# Tuning a minibinder against a WWE domain-containing protein

The starting design is a helical minibinder of 79 residues that lies across the strands and loops of its target, a WWE domain-containing protein from Cunninghamellaceae.

Target: MANNAEWVYAMGSSWNRYDSSTIKQIEYLWMRNASGWIKSKSFHSDFIYIDTNDLSMTYGSYTYVIARRCA

Starting design: MSEREEVEEAVREFERILKENRGKTRSPEADRRFVAQHAEAMSGLPPEAYVDLIGSLIELGRYDAAEVFLELLKEKLRQ

The binder's second helix covers target Leu55 and Val65. Its third runs from target Trp15 and Arg69 toward Trp30, and the loop between these helices rests on target Ser13 to Trp15.

All structures, and every rise or fall in binding, come from computation and have not been checked by experiment. Each variant adds one binder mutation to the incumbent, the best design so far, and replaces it only if predicted affinity increases.

## 1. M42W

Problem: Met42, in the second helix, rests against target Trp15 and Val65. What does M42W do?

Solution: Predicted affinity decreases sharply, and the variant cannot be placed reliably on the target. The rigid indole is probably too large for a space that flexible methionine fits.

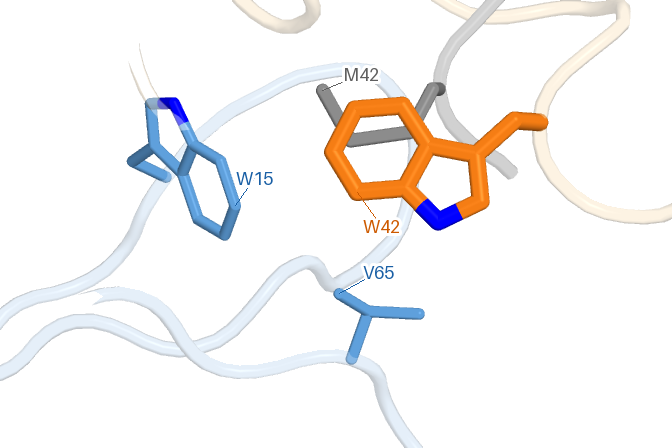
M42W near target Trp15 and Val65, with the old side chain gray, the new one orange and target residues blue. Each close-up shows one of several predicted models, with close polar atoms joined by dashes; the discussion ignores those that don't recur across predictions.

## 2. L45Q

Problem: Loop residue Leu45 lies against target Ser13, Ser14 and Trp15. How does L45Q fare?

Solution: A large increase in predicted affinity makes this the incumbent. Gln45 still touches Trp15 and hydrogen-bonds to the backbone of target Gly12 and Ser14. Elsewhere, binder Glu59 gains a salt bridge with target Arg68, while binder Arg62 loses its bridge to target Asp54. This polar edge may suit a bulky hydrocarbon poorly, though the hydrogen bonds need not be the cause of the gain.

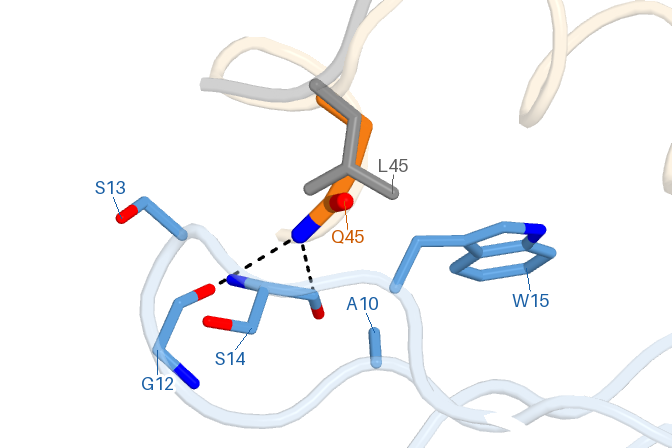
L45Q beside target Gly12, Ser13, Ser14 and Trp15.

## 3. L60K

Problem: Leu60, in the third helix, nestles against target Trp30, Asn53 and Leu55. What follows from L60K?

Solution: Predicted affinity decreases. Lys60 hydrogen-bonds to target Asn33 and Asn53 but leaves Leu55. The new polar contacts apparently cannot replace leucine's hydrophobic fit.

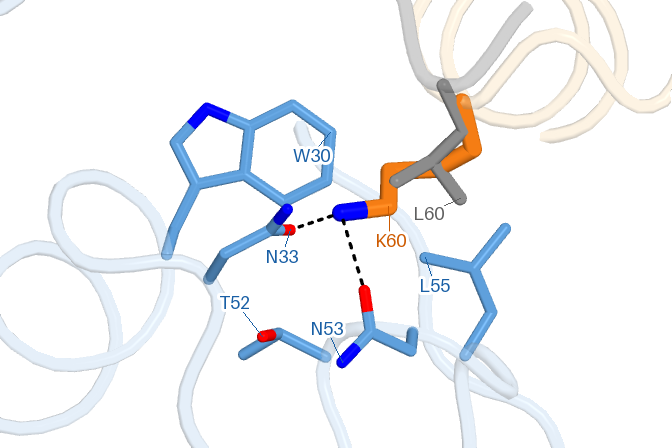
L60K among target Trp30, Asn33, Asn53 and Leu55.

## 4. R62Y

Problem: Arg62, in the loop after the third helix, hydrogen-bonds to the backbone of target Asn53. What happens with R62Y?

Solution: The variant shows a decrease in predicted affinity. Tyr62 only grazes Asn53. Losing the hydrogen bond, and a positive charge near target Asp54, is the likely cost.

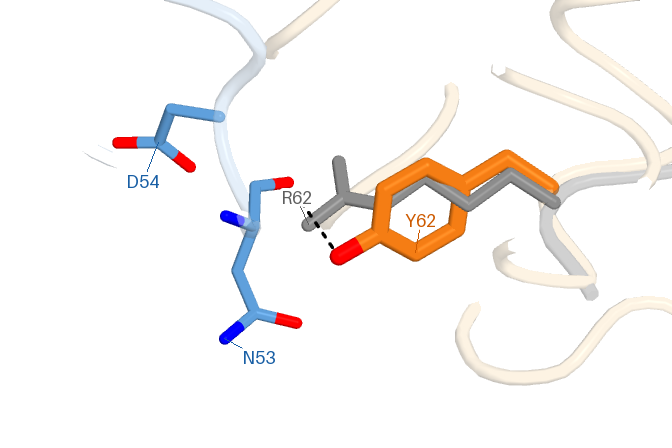
R62Y next to target Asn53 and Asp54.

## 5. H38K

Problem: His38, in the second helix, leans on target Val65. What does H38K change?

Solution: Predicted affinity increases, and H38K joins L45Q in the incumbent. Lys38 keeps the Val65 contact and forms a salt bridge with target Asp54. Its slender chain plausibly suits a site with both a nonpolar surface and an acid.

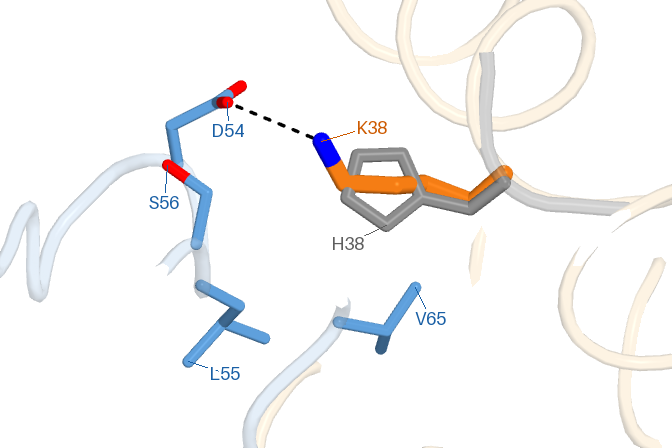
H38K with target Asp54 and Val65.

## 6. L60Y

Problem: Leu60 still sits against target Trp30, Asn53 and Leu55. How does the aromatic mutation L60Y compare?

Solution: Here predicted affinity decreases steeply, and no dependable binding arrangement emerges. Tyrosine probably crowds the site. Together with the lysine variant, this suggests a preference for a medium-sized hydrophobic residue.

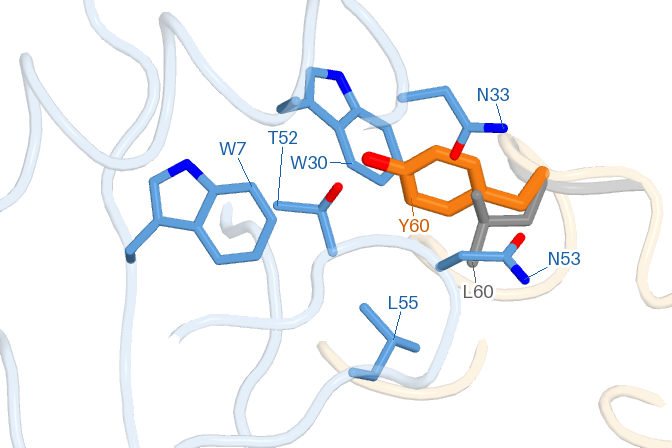
L60Y, overlaid on the earlier design's pose, near target Trp30, Asn53 and Leu55.

## 7. Q37E

Problem: Gln37, in the second helix, just brushes target Asp54. What is the effect of Q37E?

Solution: Predicted affinity is essentially unchanged, so Gln37 stays. Glu37 puts a negative charge close to Asp54, but water may screen the repulsion at this peripheral position.

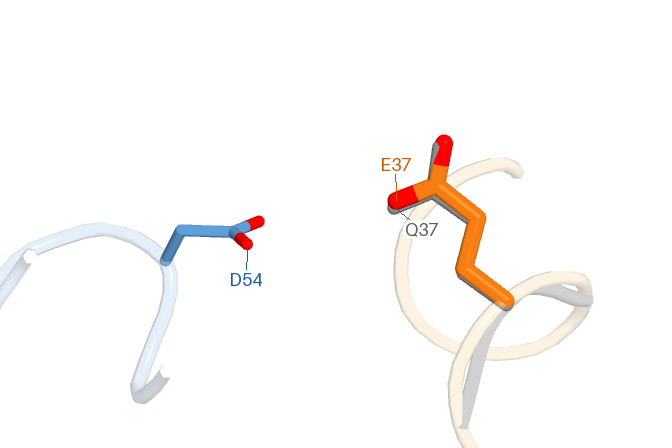
Q37E near target Asp54.

## 8. Q45V

Problem: Gln45 hydrogen-bonds to the backbone of target Gly12 and Ser14. What comes of Q45V?

Solution: Predicted affinity holds about level, and the incumbent stands. Val45 touches target Ser13 and makes neither hydrogen bond. Those bonds therefore seem dispensable, and the earlier gain may owe more to removing leucine.

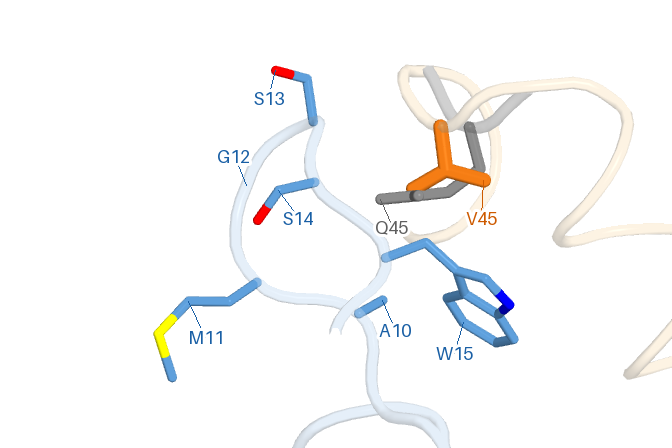
Q45V beside target Gly12, Ser13, Ser14 and Trp15.

## 9. L57F

Problem: Leu57, in the third helix, meets target Leu55. How does L57F perform?

Solution: There is little change in predicted affinity, and Leu57 remains. Phe57 also meets Leu55. Binder Phe34 shifts from target Leu55 to Val65, and binder Lys38 trades its salt bridge for a hydrogen bond to the backbone of target Thr63. These rearrangements may roughly cancel.

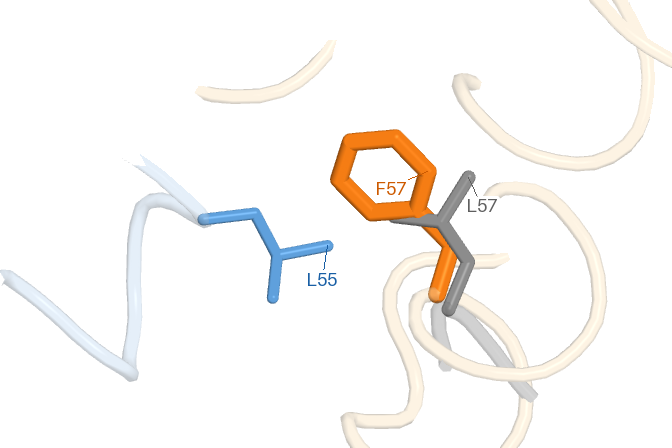
L57F against target Leu55.

## 10. D52N

Problem: Asp52, in the third helix, touches target Val8, hydrogen-bonds to target Trp15 and forms a salt bridge with target Arg69. What does D52N do?

Solution: Predicted affinity decreases drastically, leaving the binder's position uncertain. Asparagine has nearly the same shape but no charge, which points to the carboxylate as the important feature.

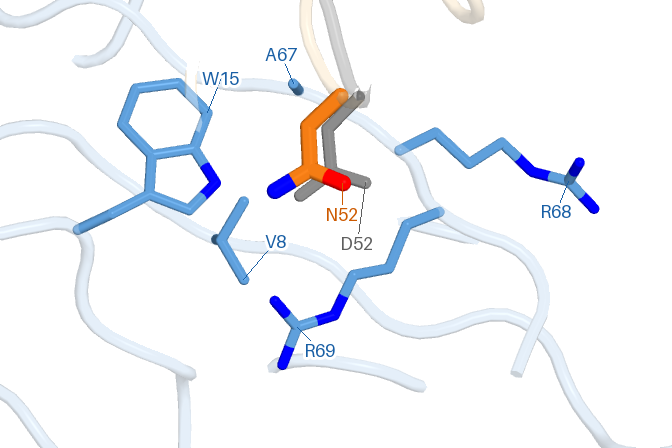
D52N with target Val8, Trp15 and Arg69.

## 11. K38R

Problem: Lys38 pairs with target Asp54 and lies along target Val65. Where does K38R lead?

Solution: It leads to a decrease in predicted affinity. Arg38 keeps both interactions and adds a hydrogen bond to the Asp54 backbone. The contacts do not explain the loss, but positive charge alone seems insufficient.

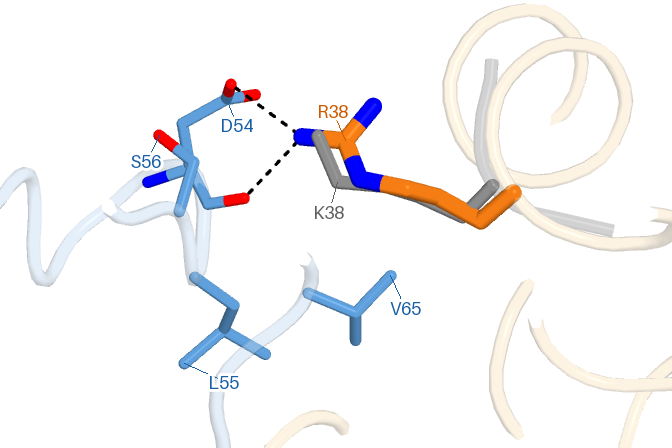
K38R near target Asp54 and Val65.

## 12. A41R

Problem: Ala41, in the second helix, scarcely reaches target Val65. What happens with A41R?

Solution: Predicted affinity hardly moves, so Ala41 is retained. Arg41 hydrogen-bonds to the backbone of target Thr63, a gain perhaps offset by the cost of immobilizing a long side chain.

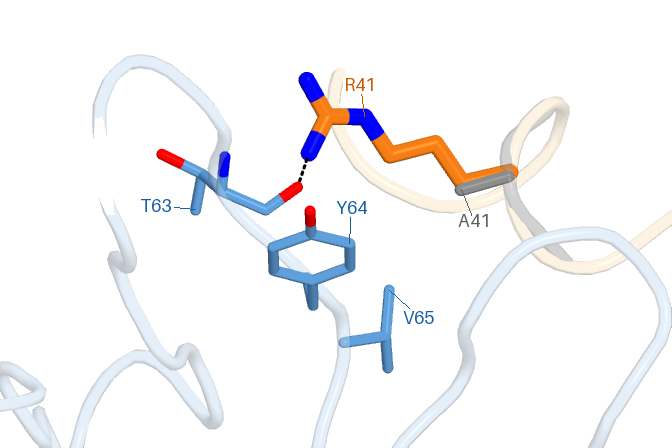
A41R beside target Thr63, Tyr64 and Val65.

## 13. D52Q

Problem: Asp52 engages target Val8, Trp15 and Arg69. How does D52Q, with its longer side chain, fare?

Solution: The decrease in predicted affinity is again large, with no trustworthy model of the complex. Both neutral amides give this result, supporting the inference that Arg69 needs a negatively charged partner.

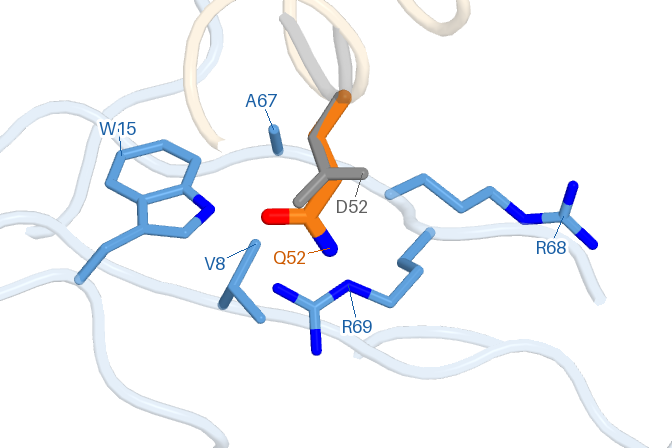
D52Q, overlaid on the earlier design's pose, with target Val8, Trp15 and Arg69.

## 14. A49Y

Problem: Ala49, in the third helix, sits against target Trp15. What follows from A49Y?

Solution: Predicted affinity decreases greatly. Tyr49 touches target Ser14 and Trp15 and hydrogen-bonds to the Trp15 backbone. However, binder Met42 leaves Trp15, binder Gln45 loses its bond to Ser14, and binder Asp52 leaves target Val8. The ring probably wedges apart a close fit.

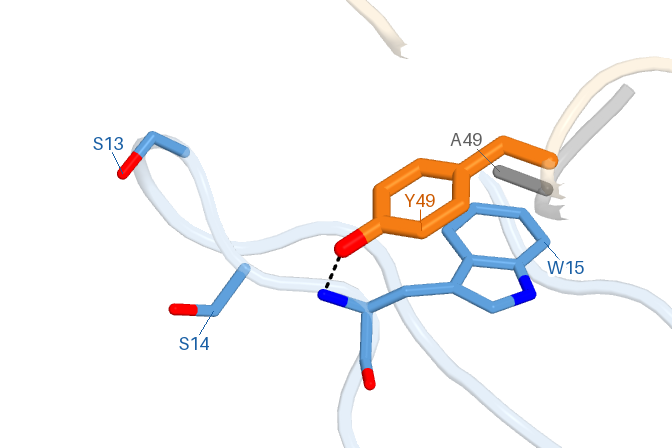
A49Y against target Ser13, Ser14 and Trp15.

## 15. Q45M

Problem: Gln45 reaches the backbone of target Gly12 and Ser14. What does Q45M bring?

Solution: With methionine, predicted affinity decreases. Met45 spreads over target Ala10, Ser13, Ser14 and Trp15 without the hydrogen bonds, and binder Asp52 loses touch with target Val8. Since valine is tolerated, the trouble may be a larger hydrophobic side chain, as with leucine.

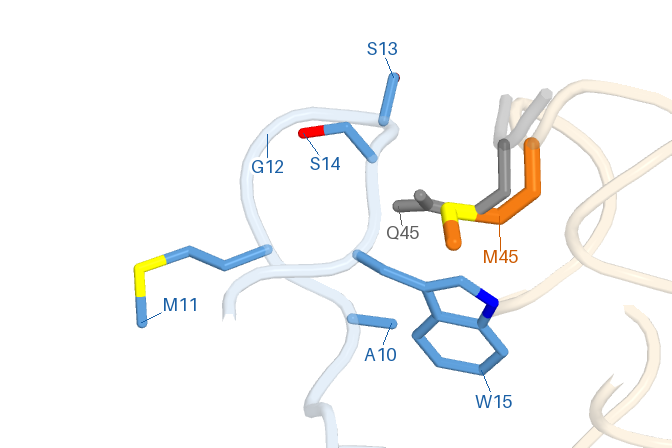
Q45M among target Ala10, Ser13, Ser14 and Trp15.

## 16. L53G

Problem: Leu53, in the third helix, only skims target Leu55, Val65, Ile66 and Ala67. What is the effect of L53G?

Solution: Predicted affinity decreases heavily, and the model finds no convincing placement. Such light contacts hardly account for this. Glycine may destabilize the helix or leave a cavity beneath the binding face.

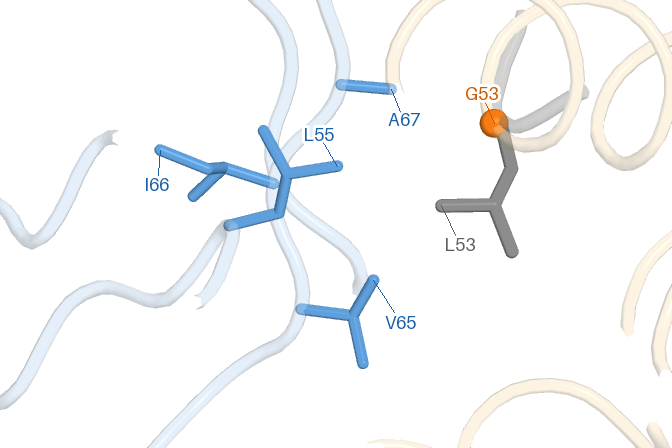
L53G near target Leu55, Val65, Ile66 and Ala67.

## What this target wants

The best design carries L45Q and H38K. Its predicted affinity is far higher than the starting design's, and its interface is modelled with confidence.

Final design: MSEREEVEEAVREFERILKENRGKTRSPEADRRFVAQKAEAMSGQPPEAYVDLIGSLIELGRYDAAEVFLELLKEKLRQ

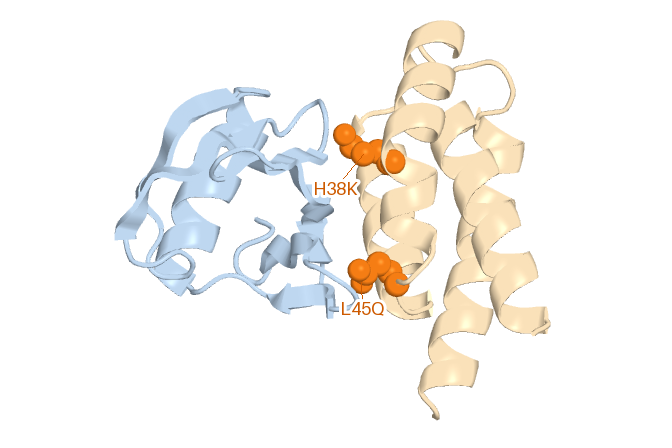
The final complex, with the target pale blue, the binder pale orange and the mutated side chains as orange spheres.

Around target Trp15 and Arg69, the predictions favor a close fit from binder Met42, small Ala49 and negatively charged Asp52. At binder position 45, they favor glutamine or compact valine over leucine or methionine.

Around target Trp30, Asn53, Asp54 and Leu55, they favor binder Leu60 for hydrophobic packing, Arg62 for a backbone hydrogen bond, and lysine rather than histidine or arginine at position 38. Binder Leu53 appears important despite its light contact, while positions 37, 41 and 57 tolerate the mutations tried.

The predictions argue against large aromatic residues at binder positions 42, 49 and 60, neutral amides at 52, and glycine at 53. Added hydrogen bonds alone are no guarantee of higher predicted affinity, and preserving the fit of these key side chains appears to matter more.